Changing a nanobody against the toxin RelE

The target is the addiction module toxin RelE from Enterobacterales, possibly a single domain of it.

Target sequence: MGVYKARRFSQSTKKLGIHDKVLMAAAEEVMQGIWEADLGSGVIKKRLPLQQGKSGGARTIIFFKSANHVFFYDGWSKSGLSSKGTKEIEDDELAAYKKMANAFLAFSNKQIEDLIETGFLIEVKNER

Starting nanobody, numbered sequentially along the chain: QVQLQESGGGLVQAGGSLRLSCAASGSISSFSILGWYRQAPGKLRELVAAIISSGETNYADSVKGRFTISRDNAKNTVYLQMNSLKAEDTAVYYCNARRFLDGGSPRYWGQGTQVTVSS

Predicted starting complex, target first:
């Protein structure tokens, strides 16, 4: 079992400065069932703390089911949300997340290695 | 069983352009990851560019902005457009394909094509 970031997560959170230590702590919480919301099909909404002085934290989409790997797939800050939207996550976005979660949570370890080797997944390193 | 054959390599002056092609003996639409690697003499083979089935691409930092990977599923061909070539791009370039099958990940390699960039 491992902790990974999708390339989409790395791109969408690039400016937020989220340290891998924060991602590992969040993954440990997710494995214990601690999250903001379970959106179904292994799609989890989780809030991450941001660097000191930033309020609201980051919102992230994580793919996880019991005894599986943890995948950070997408993220944004509160200030990065559409101020005019009525939903944080639109229905079509949620459907797409569920489809991607089904694919990610079905990957074998060898397929994960291939995605890491080609740069489409990044392993989150434990710094303990 | 899929065979990959690279072409389009050769000698080119620095600042020039080349387009590499990788022809597959079968459909490339079934491959999950298609990529280009290169190996210079005395160095380890390194990833240059990759494209996944969704169309998302990834590039080595040394080639970002200069190289573009693409594919044409109808022609069963993967391309590498190489612009603003530098002497450091001199290497044998290999096409690679990976298919996700039932938890497995069979890999296929071409035989390589030489690119030589003169300064």
């Amino acid at each position: 079992m491992g902790v990974y970031k999708a390339r989409r997560f790395s791109q969408s959170t690039k400016k937020l400065g989220i340290h891998d230590k924060v991602l590992m702590a969040a993954a440990e919480e997710v494995m214990q069932g601690i999250w903001e919301a379970d959106l179904g099909s292994g799609v989890i909404k989780k809030r991450l703390p941001l660097q000191q002085g930033k309020s609201g934290g980051a919102r992230t989409i994580i793919f996880f089911k019991s005894a599986n790997h943890v995948f950070f797939y997408d993220g944004w800050s509160k200030s990065g949300l559409s101020s005019k939207g009525t939903k944080e996550i639109e229905d079509d976005e949620l459907a797409a997340y569920k489809k991607m979660a089904n694919a990610f949570l079905a990957f074998s370890n060898k397929q994960i290695e291939d995605l890491i080797e080609t740069g489409f997944l990044i392993e989150v390193k434990n710094e303990r | 069983q899929v065979q990959l054959q690279e072409s389009g390599g050769g000698l080119v002056q620095a600042g020039g352009s080349l387009r590499l092609s990788c022809a597959a003996s079968g459909s490339i639409s079934s491959f999950s990851i298609l990529g280009w690697y290169r190996q210079a003499p005395g160095k380890l083979r390194e990833l240059v560019a990759a494209i996944i089935s969704s169309g998302e691409t990834n590039y080595a930092d040394s080639v970002k902005g200069r190289f573009t990977i693409s594919r044409d599923n109808a022609k069963n061909t993967v391309y590498l457009q190489m612009n603003s070539l530098k002497a450091e791009d001199t290497a044998v370039y290999y096409c690679n394909a990976r298919r996700f099958l039932d938890g497995g990940s069979p890999r296929y390699w071409g035989q390589g094509t030489q690119v030589t960039v003169s300064s």

Every structure here is modelled, and every verdict on binding is a prediction drawn from the modelled interface, not a measurement.

Trial 1 changes isoleucine 52 to leucine in CDR2 and phenylalanine 100 to tryptophan in CDR3. Predicted binding is improved over the starting design. Leu52 rests against the target's Phe120, as isoleucine did. Trp100 keeps the old ring's contacts with the target's Phe107, Gln111 and Leu115 and, having a ring NH, can hydrogen bond to Asp114. That may outweigh the hydrogen bonds lost from the binder's Gly103 and Ser105, though neither change is tested alone. Both are kept, and this design becomes the reference.

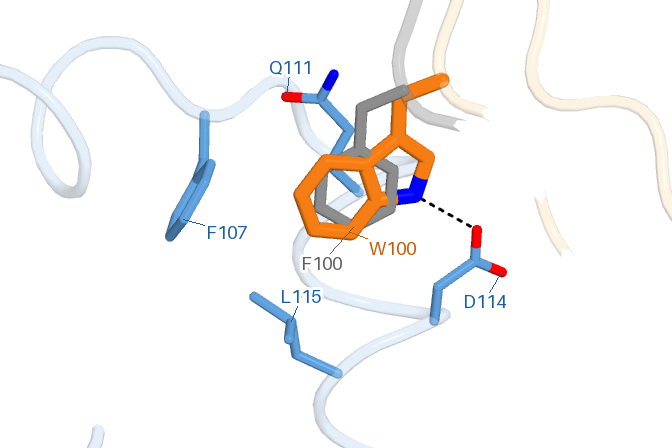
Phenylalanine 100 to tryptophan beside the target's Phe107, Gln111, Asp114 and Leu115, with the old side chain gray, the new one orange and target residues blue. In every panel, a dashed line is a polar contact in that particular model; some don't hold up in repeat predictions, and the text doesn't count them.

Trial 2 changes asparagine 58 to phenylalanine in CDR2 and serine 105 to phenylalanine in CDR3. The design ranks far worse, and no reliable placement on the target emerges. Asn58 was hydrogen bonding to the target's Arg7 and the backbone of Thr118, while Ser105 only grazed Lys110 and Asp114. Phenylalanine cannot supply those bonds and may be too bulky at either site. Neither change is kept.

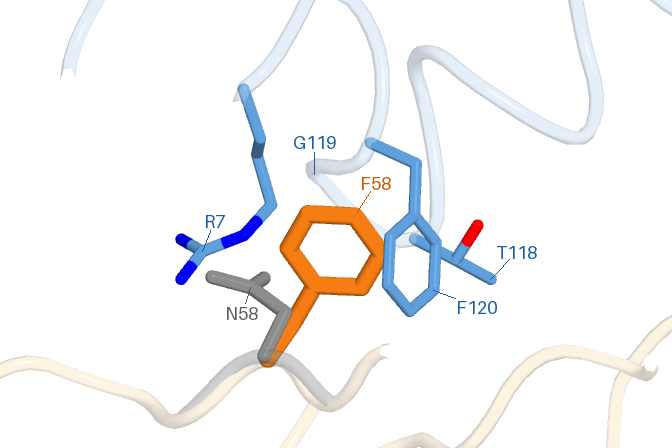
Asparagine 58 to phenylalanine, overlaid on the earlier pose near the target's Arg7, Thr118, Gly119 and Phe120.

Trial 3 changes arginine 98 to lysine and glycine 104 to aspartate, both in CDR3. The pair comes out ahead in the prediction. Arg98 formed salt bridges with the target's Asp114 and Glu117; Lys98 keeps the bridge to Glu117 and still lies against Asp114. Like the glycine, Asp104 has no consistent target contact here. The binder's framework Tyr37 now touches and hydrogen bonds to Glu117, perhaps because the slimmer lysine leaves room. Both changes enter the reference.

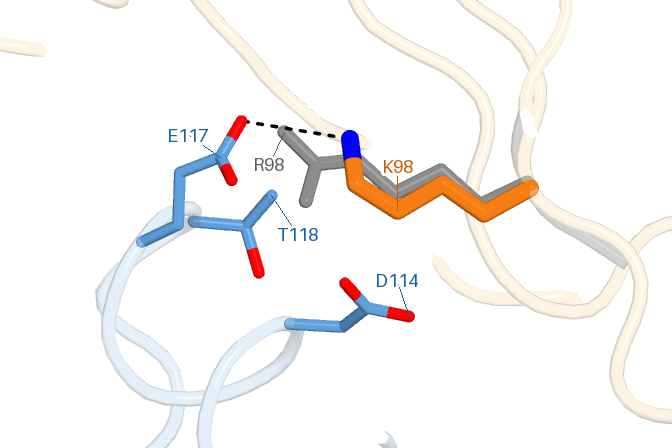
Arginine 98 to lysine beside the target's Asp114, Glu117 and Thr118.

Trial 4 changes glutamate 56 to arginine in CDR2. Predicted binding is sharply reduced, with no dependable model of the complex. Glu56 lies against the target's Phe120 in the reference, and in the starting design it also formed a salt bridge with Arg7. Reversing its charge probably sets one arginine against another. The reference keeps glutamate.

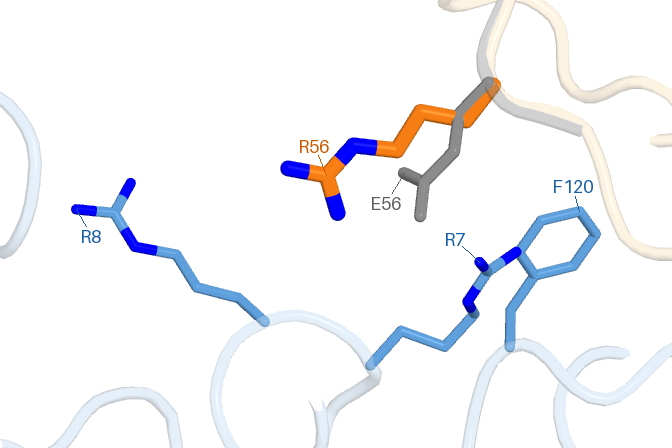
Glutamate 56 to arginine, overlaid on the earlier pose near the target's Arg7, Arg8 and Phe120.

Trial 5 changes asparagine 58 to glutamine and lysine 98 to tyrosine. This design falls far behind in the prediction. Gln58, one carbon longer, still hydrogen bonds to the target's Arg7 but misses the backbone of Thr118. Tyr98 touches the target's Asp114 and Thr118 and replaces the salt bridge to Glu117 with a hydrogen bond. The binder's Tyr37 also loses Glu117, and its Arg107 loses a salt bridge to Asp114. Either change could be responsible, and both are dropped.

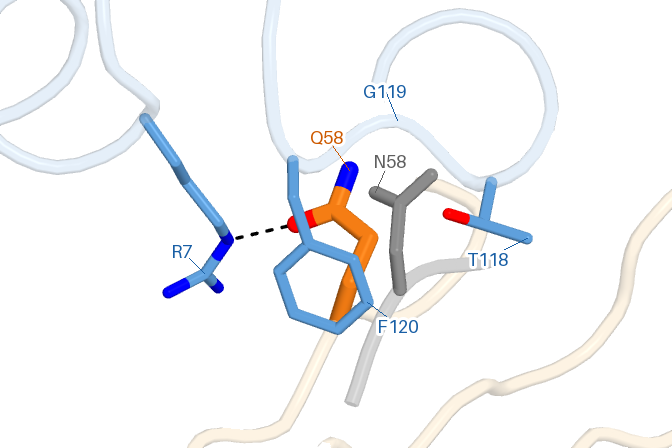
Asparagine 58 to glutamine beside the target's Arg7, Thr118, Gly119 and Phe120.

Trial 6 changes alanine 50 to arginine in CDR2 and tryptophan 100 to leucine. It ranks much lower, and its binding pose is uncertain. Ala50 sits against the target's Thr118 and Phe120, where a long charged side chain may not fit. Leucine at 100 offers less surface to the target's Phe107, Gln111 and Leu115 and cannot hydrogen bond to Asp114. The reference stands.

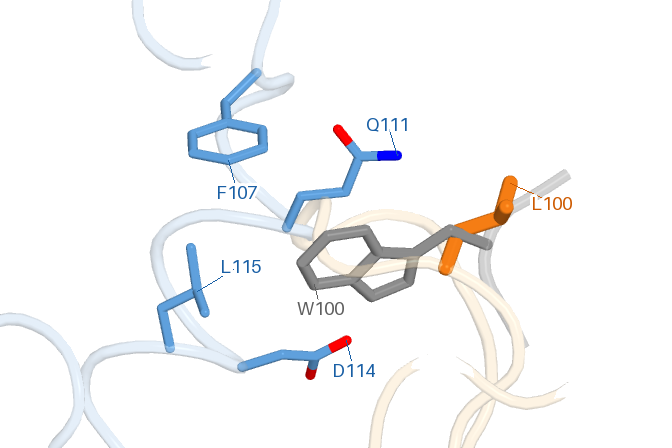
Tryptophan 100 to leucine, overlaid on the earlier pose near the target's Phe107, Gln111, Asp114 and Leu115.

Trial 7 changes proline 106 to tyrosine in CDR3. The design ranks higher. Neither residue makes lasting contact with the target, but the neighbours gain: Trp100 settles against the target's Asp114, the backbone of Asp104 hydrogen bonds to the target's Gln111, and Arg107 bonds to the backbone of the target's Lys110. Removing proline's rigid ring may let the loop sit more favorably. Tyr106 joins the reference.

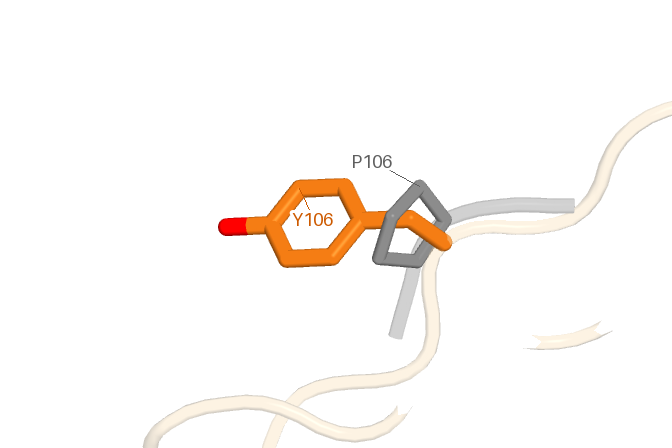
Proline 106 to tyrosine, with no target residue near enough to be drawn.

Trial 8 changes aspartate 104 to threonine and serine 105 to leucine. Predicted binding is greatly reduced, and the model cannot place the binder with confidence. In the current reference, Asp104 has a salt bridge to the target's Lys110 and Ser105 a hydrogen bond to Asp114. Threonine lacks the charge and leucine the hydroxyl, so the loop plausibly loses its polar hold on the target helix. Both changes are discarded.

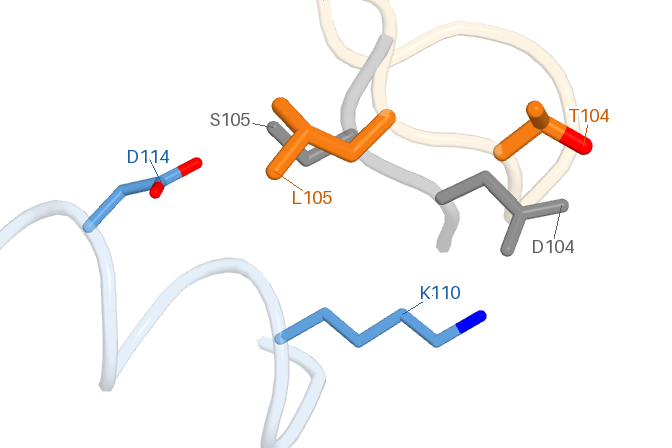
Serine 105 to leucine and aspartate 104 to threonine near the target's Lys110 and Asp114.

Trial 9 changes asparagine 58 to leucine and, in CDR3, arginine 107 to tyrosine. The result ranks worse. Leu58 touches the target's Arg7, Gly119 and Phe120 but cannot hydrogen bond to the Thr118 backbone. Tyr107 contacts and hydrogen bonds to the target's Asp114, giving up arginine's salt bridges to Glu113 and Asp114 and its bond to the Lys110 backbone. The binder's Asp104 also loses its bond to Gln111. The new packing apparently does not compensate, and the reference is retained.

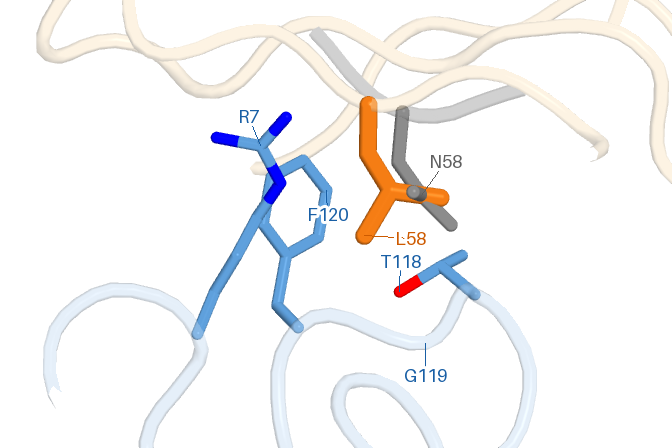
Asparagine 58 to leucine beside the target's Arg7, Thr118, Gly119 and Phe120.

Trial 10 changes alanine 50 to lysine and lysine 98 to asparagine. It comes out far behind in the prediction, without a trustworthy pose. As in trial 6, a long positive side chain replaces the methyl group facing the target's Thr118 and Phe120. Short, neutral Asn98 also cannot form the salt bridge to Glu117. Crowding at 50 is a plausible cause, but it is not isolated. Neither change goes forward.

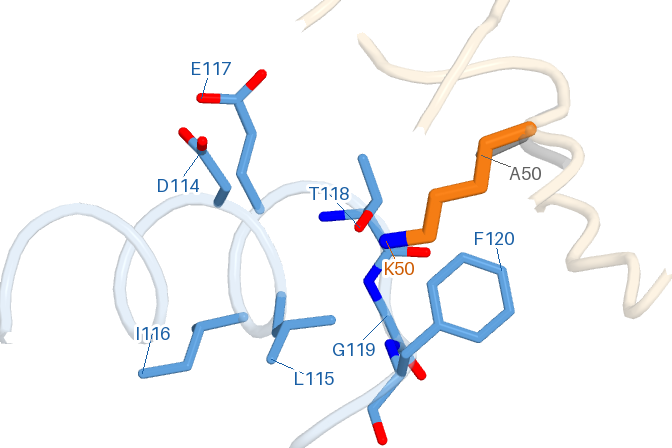
Alanine 50 to lysine, overlaid on the earlier pose beside the target segment from Asp114 to Phe120.

Trial 11 changes arginine 107 to serine. Predicted binding is essentially unchanged. Ser107 retains none of arginine's links to the target's Lys110, Glu113 and Asp114, and the binder's Asp104 loses its backbone bond to Gln111. The contacts do not explain so little effect, although salt bridges exposed to water often contribute little. The result points toward Leu58 as the costlier change in trial 9. Arg107 stays in the reference.

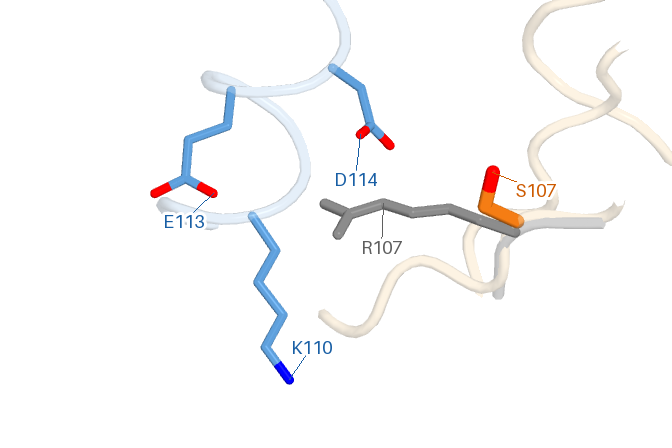
Arginine 107 to serine near the target's Lys110, Glu113 and Asp114.

Trial 12 changes alanine 50 to leucine and serine 105 to alanine. The design ranks far lower and has no well-defined pose. Leucine is uncharged, so if position 50 is the trouble, bulk against the target's Thr118 and Phe120 would explain all the substitutions tried there. However, Ala105 also removes the hydroxyl that bonds to the target's Asp114. Both changes are set aside.

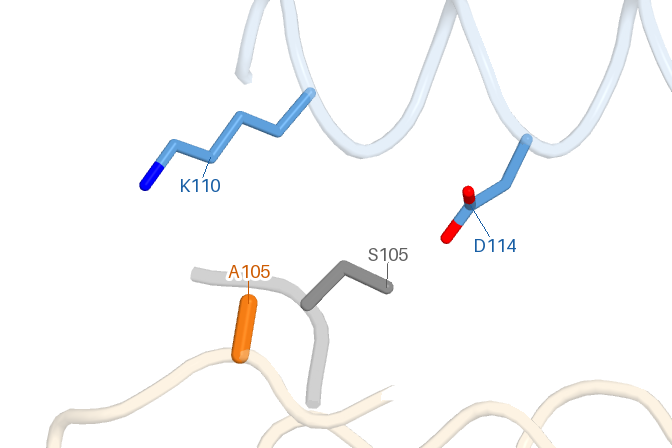
Serine 105 to alanine, overlaid on the earlier pose near the target's Lys110 and Asp114.

Trial 13 changes aspartate 104 to serine and serine 105 to tryptophan. Predicted binding is much reduced. Trp105 still hydrogen bonds to the target's Asp114 and adds contact with Lys110 and Gln111, but Ser104 loses aspartate's links to those same residues. The binder's Ile33 gains contact with Leu115, while Trp100 trades the target's Phe107 for Ser108, Lys98 loses its bridge to Glu117, and Asn58 leaves Gly119. The lost charge, the added bulk or both seem to unsettle the wider interface. The reference remains.

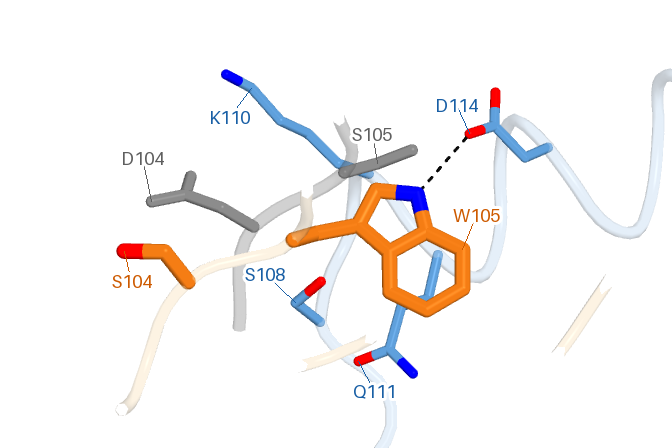
Serine 105 to tryptophan and aspartate 104 to serine beside the target's Ser108, Lys110, Gln111 and Asp114.

Trial 14 changes asparagine 58 to leucine, this time alone. It ranks far worse, and no convincing complex is modelled. Leucine is close to asparagine in size but cannot hydrogen bond to the target's Thr118 backbone, which suggests that this bond matters. Why the same change costs less alongside Tyr107 in trial 9 is unclear. Asn58 is retained.

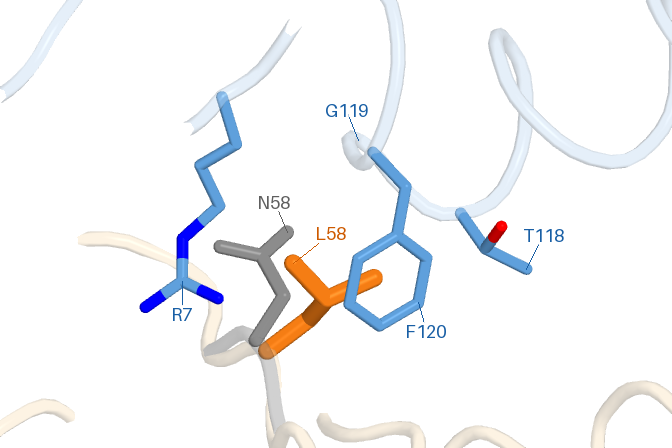
Asparagine 58 to leucine, overlaid on the earlier pose near the target's Arg7, Thr118, Gly119 and Phe120.

Trial 15 changes asparagine 58 to tyrosine and glycine 103 to leucine in CDR3. The pair comes out behind in the prediction. Tyr58 lies against the target's Thr118, Gly119 and Phe120, again without the backbone hydrogen bond. Leu103 preserves glycine's backbone bond to the target's Ser108 and adds packing there. The binder's Asp102 gains a backbone bond to Gln111, while Arg107 loses its bridge to Glu113. Extra contact again seems a poor substitute for asparagine's bond, and neither change is adopted.

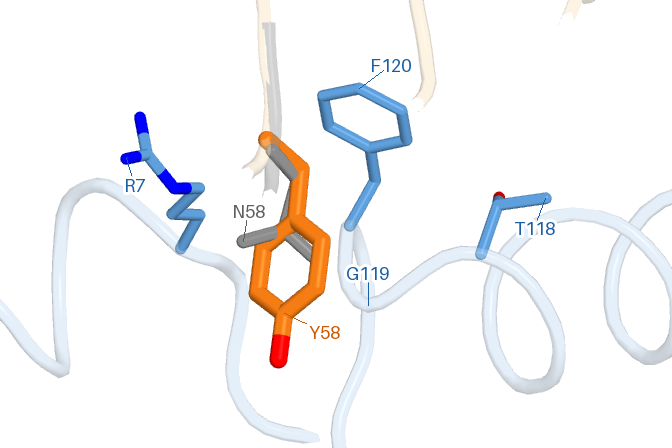
Asparagine 58 to tyrosine beside the target's Arg7, Thr118, Gly119 and Phe120.

Trial 16 changes asparagine 58 to aspartate and leucine 101 to tyrosine in CDR3. The design ranks much worse, and the binder shifts on the target. Asp58 leaves the target's Thr118, Gly119 and Phe120 for a salt bridge with its Lys99. Leu101 only brushed the target's Gln111, and Tyr101 has no stable contact. The binder's Tyr37, Asp104 and Arg107 all lose hydrogen bonds. Aspartate has asparagine's shape but lacks its hydrogen-donating amide, which may explain the move. The reference is kept.

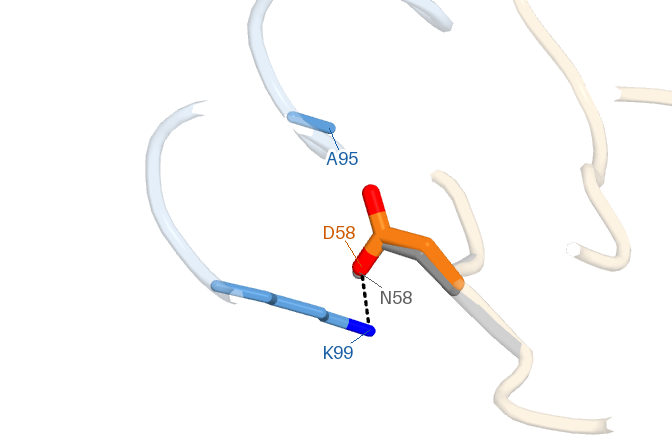
Asparagine 58 to aspartate near the target's Ala95 and Lys99, with the old binder overlaid on the new pose.

Trial 17 changes lysine 98 to phenylalanine. It ranks about level with the reference. Phe98 still lies against the target's Asp114 but cannot form a salt bridge with Glu117. The binder's Arg107 takes up that bridge, perhaps compensating, and Ile33 gains contact with Leu115. Meanwhile Tyr37 and Trp100 lose some packing, and Arg107 loses its bond to the target's Lys110 backbone. Position 98 thus tolerates a ring, pointing toward Gln58 as the likelier problem in trial 5. Lys98 stays.

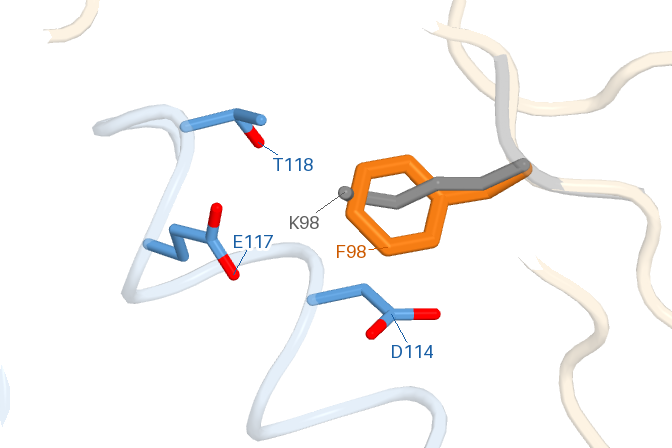
Lysine 98 to phenylalanine beside the target's Asp114, Glu117 and Thr118.

The best design overall is the reference from trial 7, with greatly improved predicted binding over the start and a confidently modelled interface. It carries isoleucine 52 to leucine, arginine 98 to lysine, phenylalanine 100 to tryptophan, glycine 104 to aspartate and proline 106 to tyrosine.

Final sequence: QVQLQESGGGLVQAGGSLRLSCAASGSISSFSILGWYRQAPGKLRELVAAILSSGETNYADSVKGRFTISRDNAKNTVYLQMNSLKAEDTAVYYCNAKRWLDGDSYRYWGQGTQVTVSS

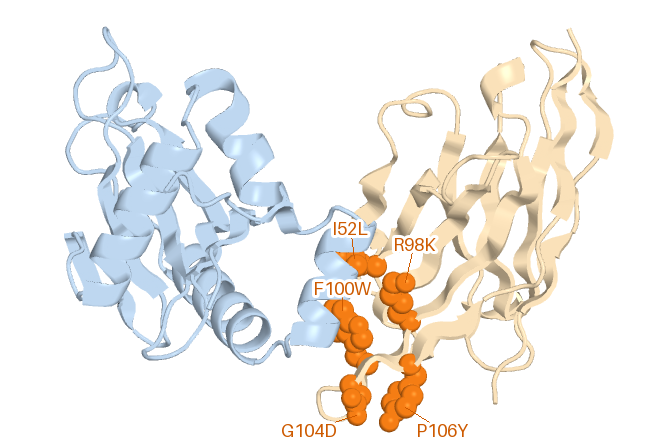
The whole final complex, with the target pale blue, the binder pale orange and side chains that differ from the start as orange spheres.

The predictions favor a binder that covers the target helix from Lys110 to Thr118 and the loop residues at either end. Around the target's Thr118 and Phe120, they favor nonpolar contact from the binder's Ile33, Leu47, Ala50 and Leu52, with asparagine at 58 bonding to the Thr118 backbone and glutamate at 56 facing Arg7. Along the helix, they favor tryptophan at 100 for both packing and a hydrogen bond to the target's Asp114, aspartate at 104 opposite Lys110, and a small hydroxyl at 105, although these preferences come from paired changes. The target's Glu117 is met by the binder's Tyr37 and Lys98. Positive charge at 98 or 107 can be given up singly at little predicted cost, and tyrosine is preferred to proline at 106 despite having no consistent target contact.

The predictions argue against a positive charge at binder position 56, against replacing Asn58 and, less certainly, against anything bulkier than alanine at 50. Larger side chains that add contact at the expense of well-placed polar bonds are generally not favored on this target.